Q: What surface of the target, an ASCH domain-containing protein from Candidatus Kaiserbacteria, does this antibody Fv cover?

A: A mostly helical face and the neighbouring strands and loops. All structures and outcomes here come from computation, not measurement.

Q: Here is the target: MATHNLGVKWFLLDSLRSGRKDLEIRVRGRYIDSIHEGDTIIFNGREQRRVKKISHFASFDSAVTGESVKRIAPGRSRNATISFLRELHGRQEQRGVVVFELEMLGPPMAETGG

And the starting Fv: VH: EVQLQQSGPELVQPGASVKISCKTSGYDFTKHSMHWVKQSHGKSLEWIGGILLVFDVISYKQSFKDKATLTVDKSSSTAYMELNSLTSEDSAVYYCATKGTSYWGQGTLVTVSA VL: DILLTQSPAILSVSPGERVSFSCRASQSVEDYLHWFQQRINGSPRLLIEYISELASGIPSRFSGSGSGTDFTLTINSVESEDIADYYCQQNLLDPWTFGSGTKLEIK

The two are predicted to dock like this:
């Protein structure tokens, strides 16, 4: 079980903190591929989540659906979310897409040891 | 061909305001972000802020929140930056950039007379 | 804010030499580290995106490497047209930030 640092855009932080955003979408790469189920992600140096499940997709079109967009970017449309991701990640989408399903860690004193 | 054409140089007095335009062509203006960058004489590049048009999100570097106002006119595919309350410290070349930072305007020189 | 520290401020080399530019981030920028060239009186020009991918039209003598917080731009055989300022930039988090730049001079 390992700990990783990821950055998330400020306009998604409220939904991440509330748990409405519980899917994080990335493109594959050396750093992203080192993250495994059961690992911890620290978002923006503060928000901790456990990786519950990892799903792989060929593209943002297949990963971002009418259902998953509500968990990736709550309140945003599917098409706008795909456009945002494509500008951010550029040709890196060609490597493949990864979706991390996130769960809250237990209370600080109740967290499982590592 | 992606093109960003900025308005011409400005010579202004302290305390005045200036509005710089960035007219775009050759791509879907509404699907991409627009960013503004300051470069003081002999200095590095400094991100001012950007508009993520697909989400209608505007981000500013904190030091520019009270200095710069970013707007767009979707019908003319033109982005604008207004700088208010100008001082000699605002004398710089200002760039617009789009599709991330893949395409840059030619720059607009702003000179605030002493 | 993610601080990008470039060193050295000035590199002075002879034509044909190999030169490397250093960029260090105050925290991980993942893969979202890019390099720009700016010639005198020119706009910034994208050289390398996502650490190591050459932008369109960029000569193969340019390469990038690194991970996480420590990044390097390399010119394997410097040419006179490479006289310019070089900047690293991250766009993982707002505000976007640029390094202070490294000026390349040719002896």
């Amino acid at each position: 079980m390992a700990t990783h640092n990821l950055g998330v855009k400020w306009f998604l932080l409220d939904s991440l903190r509330s748990g409405r955003k519980d899917l994080e979408i990335r493109v594959r790469g050396r750093y992203i591929d080192s993250i495994h189920e059961g690992d911890t992600i620290i978002f923006n140096g503060r928000e901790q989540r456990r990786v519950k499940k990892i799903s792989h997709f060929a593209s943002f079109d297949s990963a971002v659906t009418g259902e998953s967009v509500k968990r990736i970017a709550p309140g945003r449309s599917r098409n706008a979310t795909i456009s945002f991701l494509r500008e951010l990640h550029g040709r890196q989408e060609q490597r493949g897409v990864v979706v991390f399903e996130l769960e809250m860690l237990g209370p600080p004193m109740a967290e499982t040891g590592g | 061909e992606v093109q960003l054409q900025q308005s011409g140089p400005e010579l202004v007095q302290p305390g005045a305001s200036v509005k710089i335009s960035c007219k775009t062509s050759g791509y879907d203006f509404t699907k991409h972000s627009m960013h503004w960058v300051k470069q003081s004489h002999g200095k590095s590049l400094e991100w001012i802020g950007g508009i993520l048009l697909v989400f209608d999100v505007i981000s500013y570097k904190q030091s520019f929140k009270d200095k710069a106002t970013l707007t767009v006119d979707k019908s003319s595919s033109t982005a604008y930056m207004e700088l208010n309350s100008l001082t000699s410290e605002d004398s710089a070349v200002y760039y617009c950039a789009t599709k991330g930072t893949s395409y840059w305007g030619q720059g607009t020189l702003v000179t605030v007379s002493a | 804010d993610i601080l990008l520290t470039q060193s050295p401020a000035i590199l002075s080399v002879s034509p044909g030499e190999r030169v490397s530019f250093s960029c260090r981030a105050s925290q991980s920028v993942e893969d979202y580290l890019h390099w720009f060239q700016q010639r005198i009186n020119g706009s910034p020009r994208l050289l390398i995106e996502y650490i190591s991918e050459l932008a369109s039209g960029i000569p193969s003598r340019f390469s990038g490497s690194g991970s996480g917080t420590d990044f390097t731009l390399t010119i394997n055989s410097v040419e006179s047209e490479d006289i310019a300022d070089y900047y690293c930039q991250q766009n993982l988090l707002d505000p976007w930030t640029f390094g202070s730049g490294t000026k390349l001079e040719i002896k």

Numbering sequentially along each chain, what meets what?

A: The heavy chain covers target Trp10, Phe11, Phe84 and Glu87. The light chain spans target Leu6 to Trp10, Arg26 and Leu88 to Arg95.

Q: Take light-chain Glu30 to Tyr, Asp31 to Trp, Tyr50 to His and Asn91 to Trp. Predicted gain, loss or wash?

A: Loss. Glu30 and Asp31 form salt bridges with target Arg26 and Arg95, which neutral aromatics cannot replace. His50 drops a hydrogen bond to target Gly90, while Trp91 adds contact with target Leu88. The lost charge pairs may matter, but no substitution is isolated.

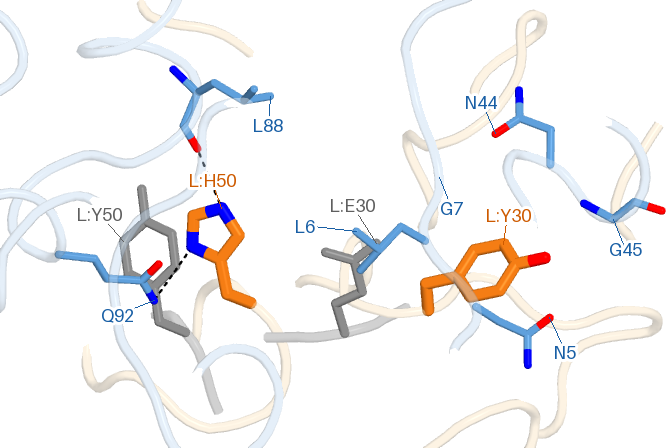
Light-chain Tyr50 to His and Glu30 to Tyr near target Leu6, Gly7, Leu88 and Gln92, with old side chains gray, new ones orange and target residues blue. In every panel, a dashed line is a polar contact in that particular model; the text goes by what most predictions agree on, which may be fewer bonds.

Q: With heavy-chain Ser33 to Thr and light-chain Leu54 to Ile, does predicted binding retain, exceed or fall short of the working design's level?

A: It falls short. Thr33 preserves serine's hydrogen bonds to target Glu87, but Ile54, in CDR-L2, loses the backbone hydrogen bond to target Arg91.

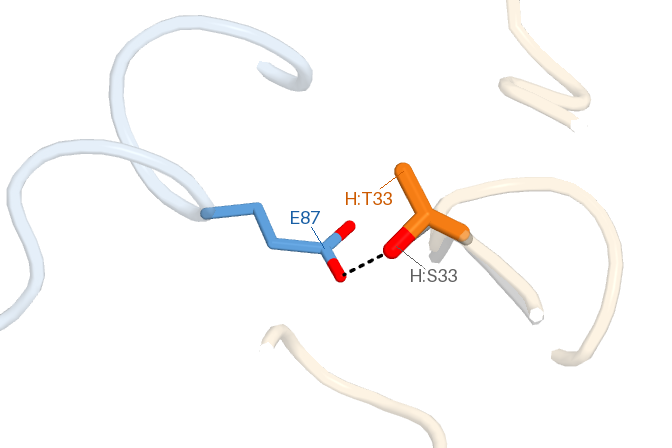
Heavy-chain Ser33 to Thr beside target Glu87.

Q: Do heavy-chain Val54 to Phe and light-chain Leu93 to Met give a stronger or weaker predicted binder?

A: A weaker one. Phe54 extends valine's contacts with target Ala80 and Phe84 to Ser83 and Glu87, and Met93 reaches target Asn44. However, heavy-chain Leu52 loses target Phe84, so the added contact may come at a neighbour's expense.

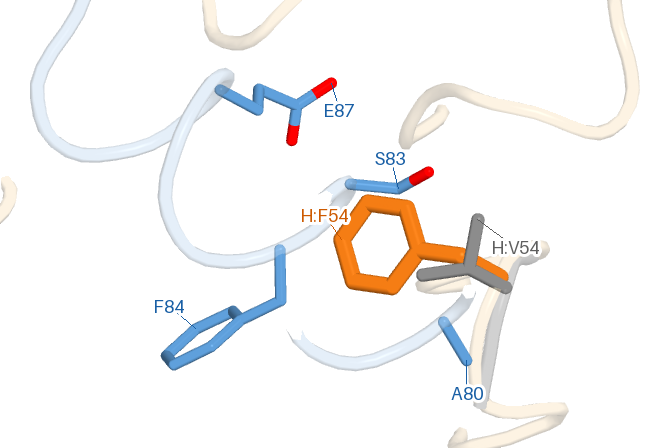
Heavy-chain Val54 to Phe near target Ala80, Ser83, Phe84 and Glu87.

Q: Light-chain Glu49 to Asp and Asn91 to Lys: predicted gain, loss or wash?

A: Wash. The shorter framework Asp49 gives up a salt bridge with target Arg91, and Lys91 loses a backbone hydrogen bond to target Lys9. The contacts don't explain why this is tolerated.

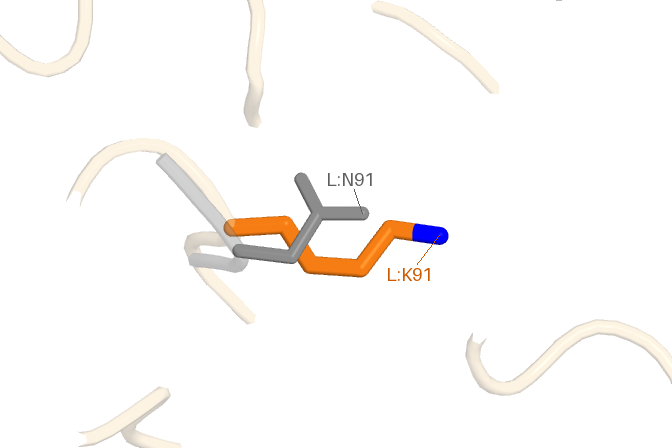
Light-chain Asn91 to Lys, with no target residue close enough to draw.

Q: Does light-chain Leu92 to Gln retain, exceed or fall short of the working design's predicted binding?

A: It falls short. In CDR-L3, Leu92 rests against target Gly7 and hydrogen-bonds through its backbone to target Lys9. Glutamine keeps neither interaction, perhaps because its polar side chain suits this spot poorly.

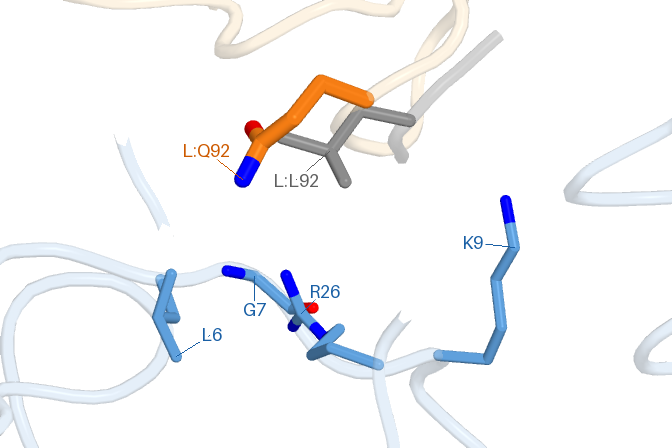
Light-chain Leu92 to Gln near target Leu6, Gly7, Lys9 and Arg26.

Q: Is heavy-chain Ser33 to Thr with light-chain Leu54 to Val predicted to bind more strongly or more weakly?

A: More weakly. Thr33 again holds target Glu87, while Val54, like isoleucine, loses the bond to target Arg91. Branching next to the backbone could be unfavorable at either position.

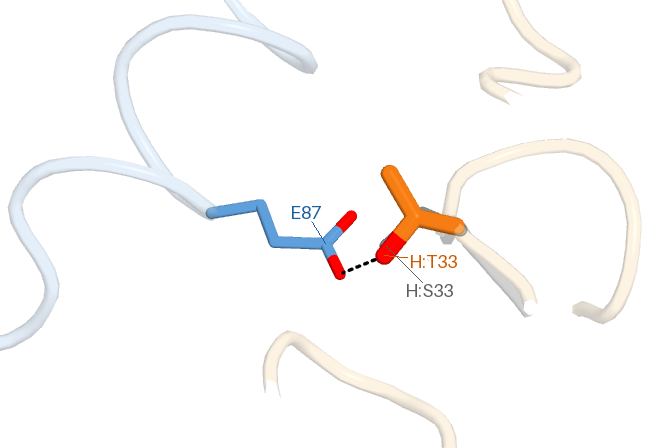
Heavy-chain Ser33 to Thr next to target Glu87.

Q: Heavy-chain Ser33 to Asp and light-chain Asp94 to Pro: predicted gain, loss or wash?

A: A large loss. Asp33 replaces hydrogen bonds to target Glu87 with a nearby negative charge, so repulsion is a likely contributor. Pro94 also loses most contact with target Trp10.

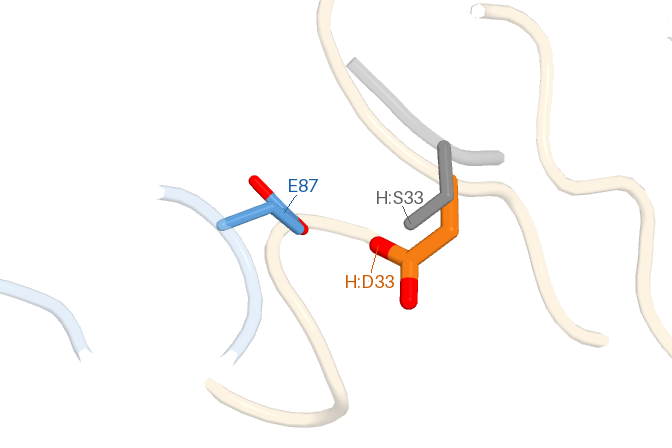
Heavy-chain Ser33 to Asp beside target Glu87.

Q: How does predicted binding compare after heavy-chain His32 to Asn and light-chain Leu54 to Ser?

A: It exceeds the working design's, and both substitutions carry forward. Asn32, in CDR-H1, lies against target Glu87, which histidine only grazes, and heavy-chain Lys99 gains a backbone hydrogen bond there. Unbranched Ser54 keeps the bond to target Arg91. Either could be responsible.

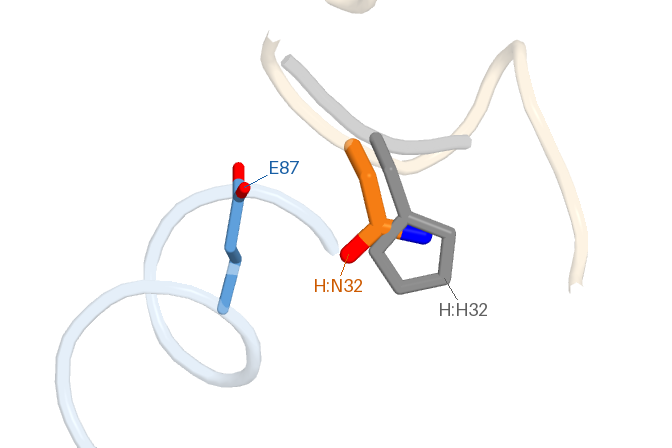
Heavy-chain His32 to Asn beside target Glu87.

Q: Does light-chain Glu30 to Gln make a stronger or weaker predicted binder?

A: A weaker one. Glutamine is similar in size but neutral. It still touches target Tyr31, but loses the Arg26 salt bridge, Gly7 hydrogen bond and Leu6 contact. New salt bridges elsewhere don't compensate, suggesting this CDR-L1 charge matters.

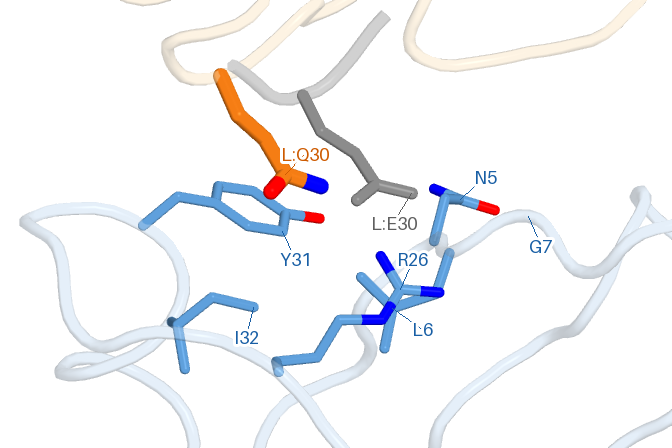
Light-chain Glu30 to Gln near target Leu6, Gly7, Arg26 and Tyr31.

Q: Heavy-chain Phe55 to Trp, Val57 to His and Lys99 to Arg, plus light-chain Glu49 to Asp: predicted gain, loss or wash?

A: A large loss. Trp55 trades target Ala80 and Thr81 for Leu12 and Ala73, while the other substituted positions keep their contacts. The larger ring may fit poorly between target Phe11 and Phe84, though the contacts don't explain so big a drop.

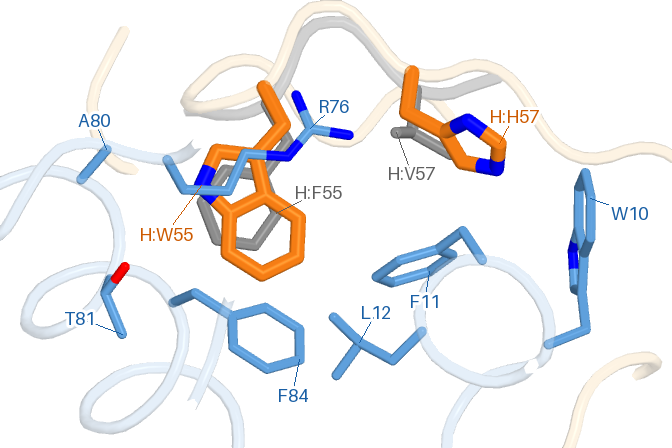
Heavy-chain Phe55 to Trp and Val57 to His near target Trp10, Phe11, Arg76 and Phe84.

Q: With heavy-chain Leu52 to Trp and Val57 to Pro, plus light-chain Tyr32 to Gly and Leu92 to Ile, is predicted binding retained, exceeded or reduced?

A: Reduced. Trp52 adds contact with target Glu87, but Pro57 leaves target Trp10 and Ile92 loses its hold on target Gly7 and Lys9. Gly32 removes the ring covering target Leu88 and His89. Lost packing is a plausible cause.

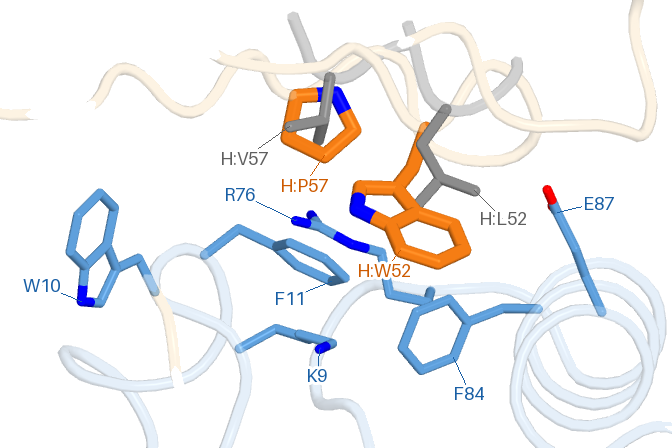
Heavy-chain Leu52 to Trp and Val57 to Pro near target Trp10, Phe11, Phe84 and Glu87.

Q: Heavy-chain Val54 to Pro alone: a stronger or weaker predicted binder?

A: A stronger one, and Pro54 joins the working design. It keeps target Ala80 and exchanges Phe84 for Ser83. Proline may steady CDR-H2 against this helix, since the contact swap alone explains little.

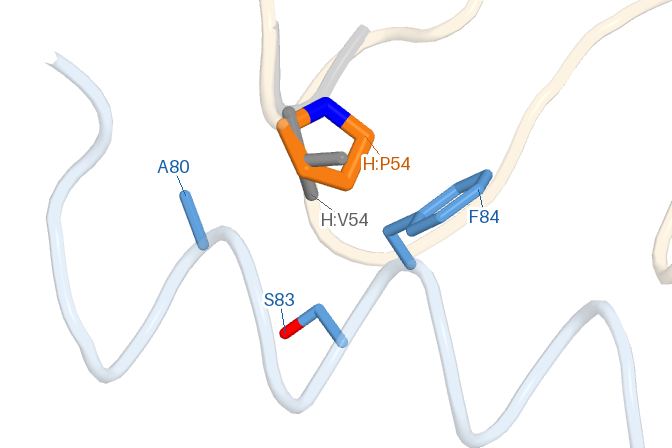
Heavy-chain Val54 to Pro near target Ala80, Ser83 and Phe84.

Q: Heavy-chain Asp28 to Thr with light-chain Asp31 to Asn, Tyr32 to Phe and Trp96 to Phe: predicted gain, loss or wash?

A: Gain, and all four carry forward. Asp31 by now only brushes target Arg95, whereas Asn31 hydrogen-bonds to target Gln92. Phe32 still covers target Leu88 and His89 without tyrosine's hydrogen bond. Thr28 and Phe96, like their predecessors, make little or no contact. The credit cannot be divided.

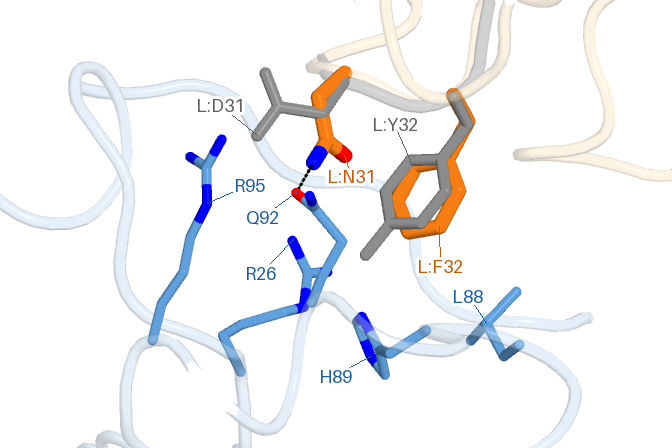
Light-chain Tyr32 to Phe and Asp31 to Asn near target Leu88, His89, Gln92 and Arg95.

Q: Does light-chain Leu92 to Ala retain, exceed or fall short of the working design's predicted binding?

A: It retains it. Alanine gives up the interactions with target Gly7 and Lys9, so their loss alone probably doesn't explain the glutamine result. A small nonpolar group seems acceptable, at least in this background.

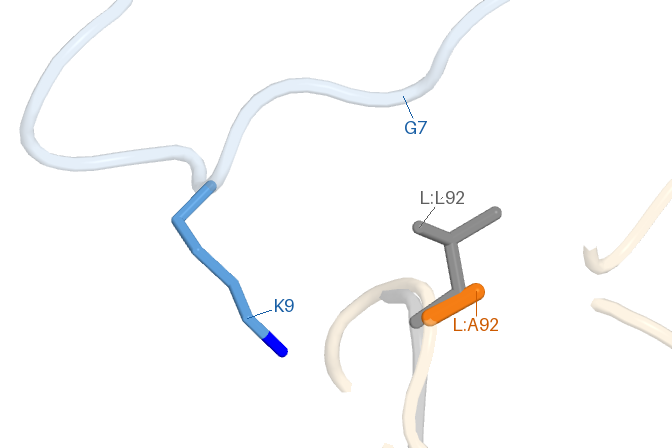
Light-chain Leu92 to Ala near target Gly7 and Lys9.

Q: Light-chain Asn31 to Gly and Tyr50 to His: a stronger or weaker predicted binder?

A: Neither; it is about equivalent. Gly31 loses the bond to target Gln92. His50 stays against target His89 and Gln92 and bonds to the Leu88 backbone, but no longer to that of His89 or Gly90. The lost bonds appear dispensable.

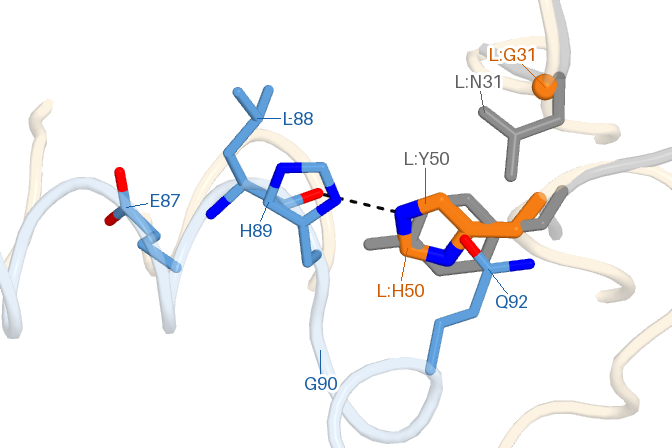
Light-chain Tyr50 to His and Asn31 to Gly near target Leu88, His89, Gly90 and Gln92.

Q: Heavy-chain Asn32 to His, Pro54 to Val and Lys99 to Ile, with light-chain Leu92 to Asp: predicted gain, loss or wash?

A: Loss. His32 hydrogen-bonds to target Glu87, but Ile99 loses its backbone bond there, and Asp92 loosens from target Gly7 and Lys9. Val54 trades target Ser83 back for Phe84, undoing a favorable substitution, which probably contributes.

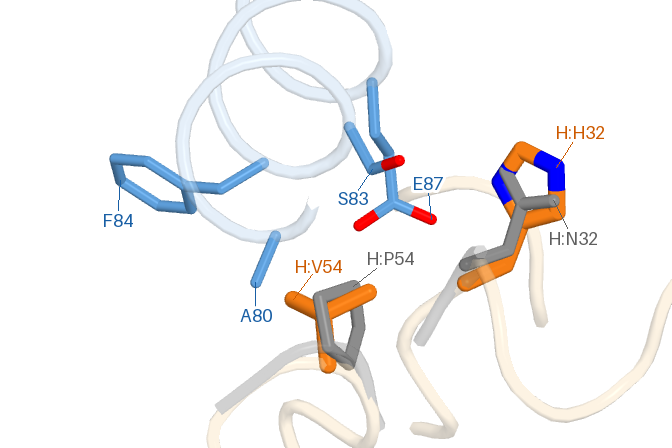
Heavy-chain Pro54 to Val and Asn32 to His near target Ala80, Ser83, Phe84 and Glu87.

Q: Where does predicted binding stand with heavy-chain Pro54 to Gln and light-chain Tyr50 to Leu?

A: About level with the working design. Gln54 leaves target Ala80, touches Phe84 and hydrogen-bonds to Glu87. Leu50 loses tyrosine's bonds to the target backbone but remains against target His89 and Gln92, gaining a backbone bond to the latter. These changes may offset each other.

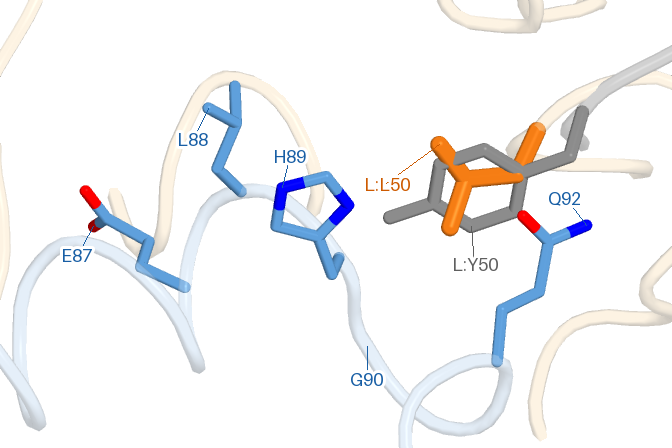
Light-chain Tyr50 to Leu near target Leu88, His89, Gly90 and Gln92.

Q: Does heavy-chain Pro54 to Tyr give a stronger or weaker predicted binder?

A: Neither. Tyrosine adds contact with target Phe84 and a hydrogen bond to Glu87, while heavy-chain Lys31, Asn32 and Leu52 lose contacts on that helix. A large ring is therefore tolerated, so bulk alone is unlikely to explain the phenylalanine variant.

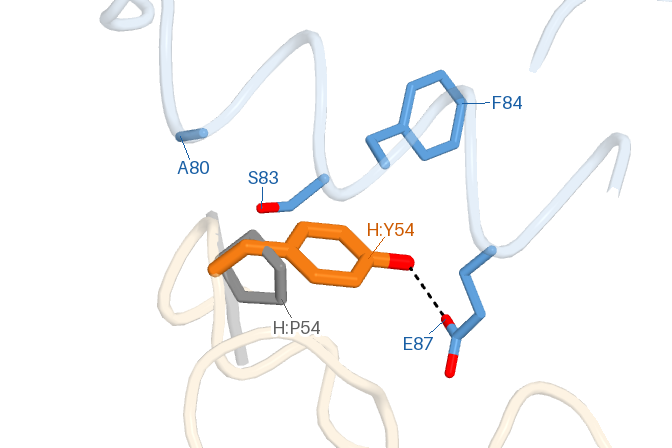
Heavy-chain Pro54 to Tyr near target Ala80, Ser83, Phe84 and Glu87.

Q: Which design comes out best overall?

A: The one carrying heavy-chain Thr28, Asn32 and Pro54 with light-chain Asn31, Phe32, Ser54 and Phe96. It is predicted to bind far better than the start, with a confidently modelled interface.

Its sequence is: VH: EVQLQQSGPELVQPGASVKISCKTSGYTFTKNSMHWVKQSHGKSLEWIGGILLPFDVISYKQSFKDKATLTVDKSSSTAYMELNSLTSEDSAVYYCATKGTSYWGQGTLVTVSA VL: DILLTQSPAILSVSPGERVSFSCRASQSVENFLHWFQQRINGSPRLLIEYISESASGIPSRFSGSGSGTDFTLTINSVESEDIADYYCQQNLLDPFTFGSGTKLEIK

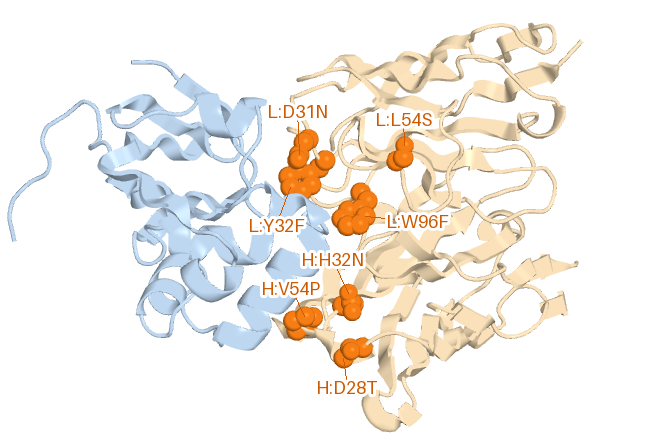
The whole final complex, with the target pale blue, the binder pale orange and side chains that differ from the start as orange spheres.

Q: What does this target want from a binder?

A: The predictions favor nonpolar heavy-chain Leu52, Phe55 and Val57 over the patch formed by target Trp10, Phe11 and Phe84. Heavy-chain position 54 does better with proline than valine, and also accepts tyrosine. Target Glu87 suits neutral hydrogen-bond donors: heavy-chain Ser33 and the backbones of Lys99 and Gly100.

In the light chain, they favor acidic Glu30 facing target Arg26, a ring at position 32 over target Leu88 and His89, and leucine or alanine at 92. Positions 31 and 50 seem more flexible.

Avoid neutralizing light-chain Glu30 or placing glutamine at light-chain 92. On evidence from combined substitutions only, also avoid an acid beside target Glu87, tryptophan at heavy-chain 52 or 55, and heavy-chain Thr33 paired with isoleucine or valine at light-chain 54.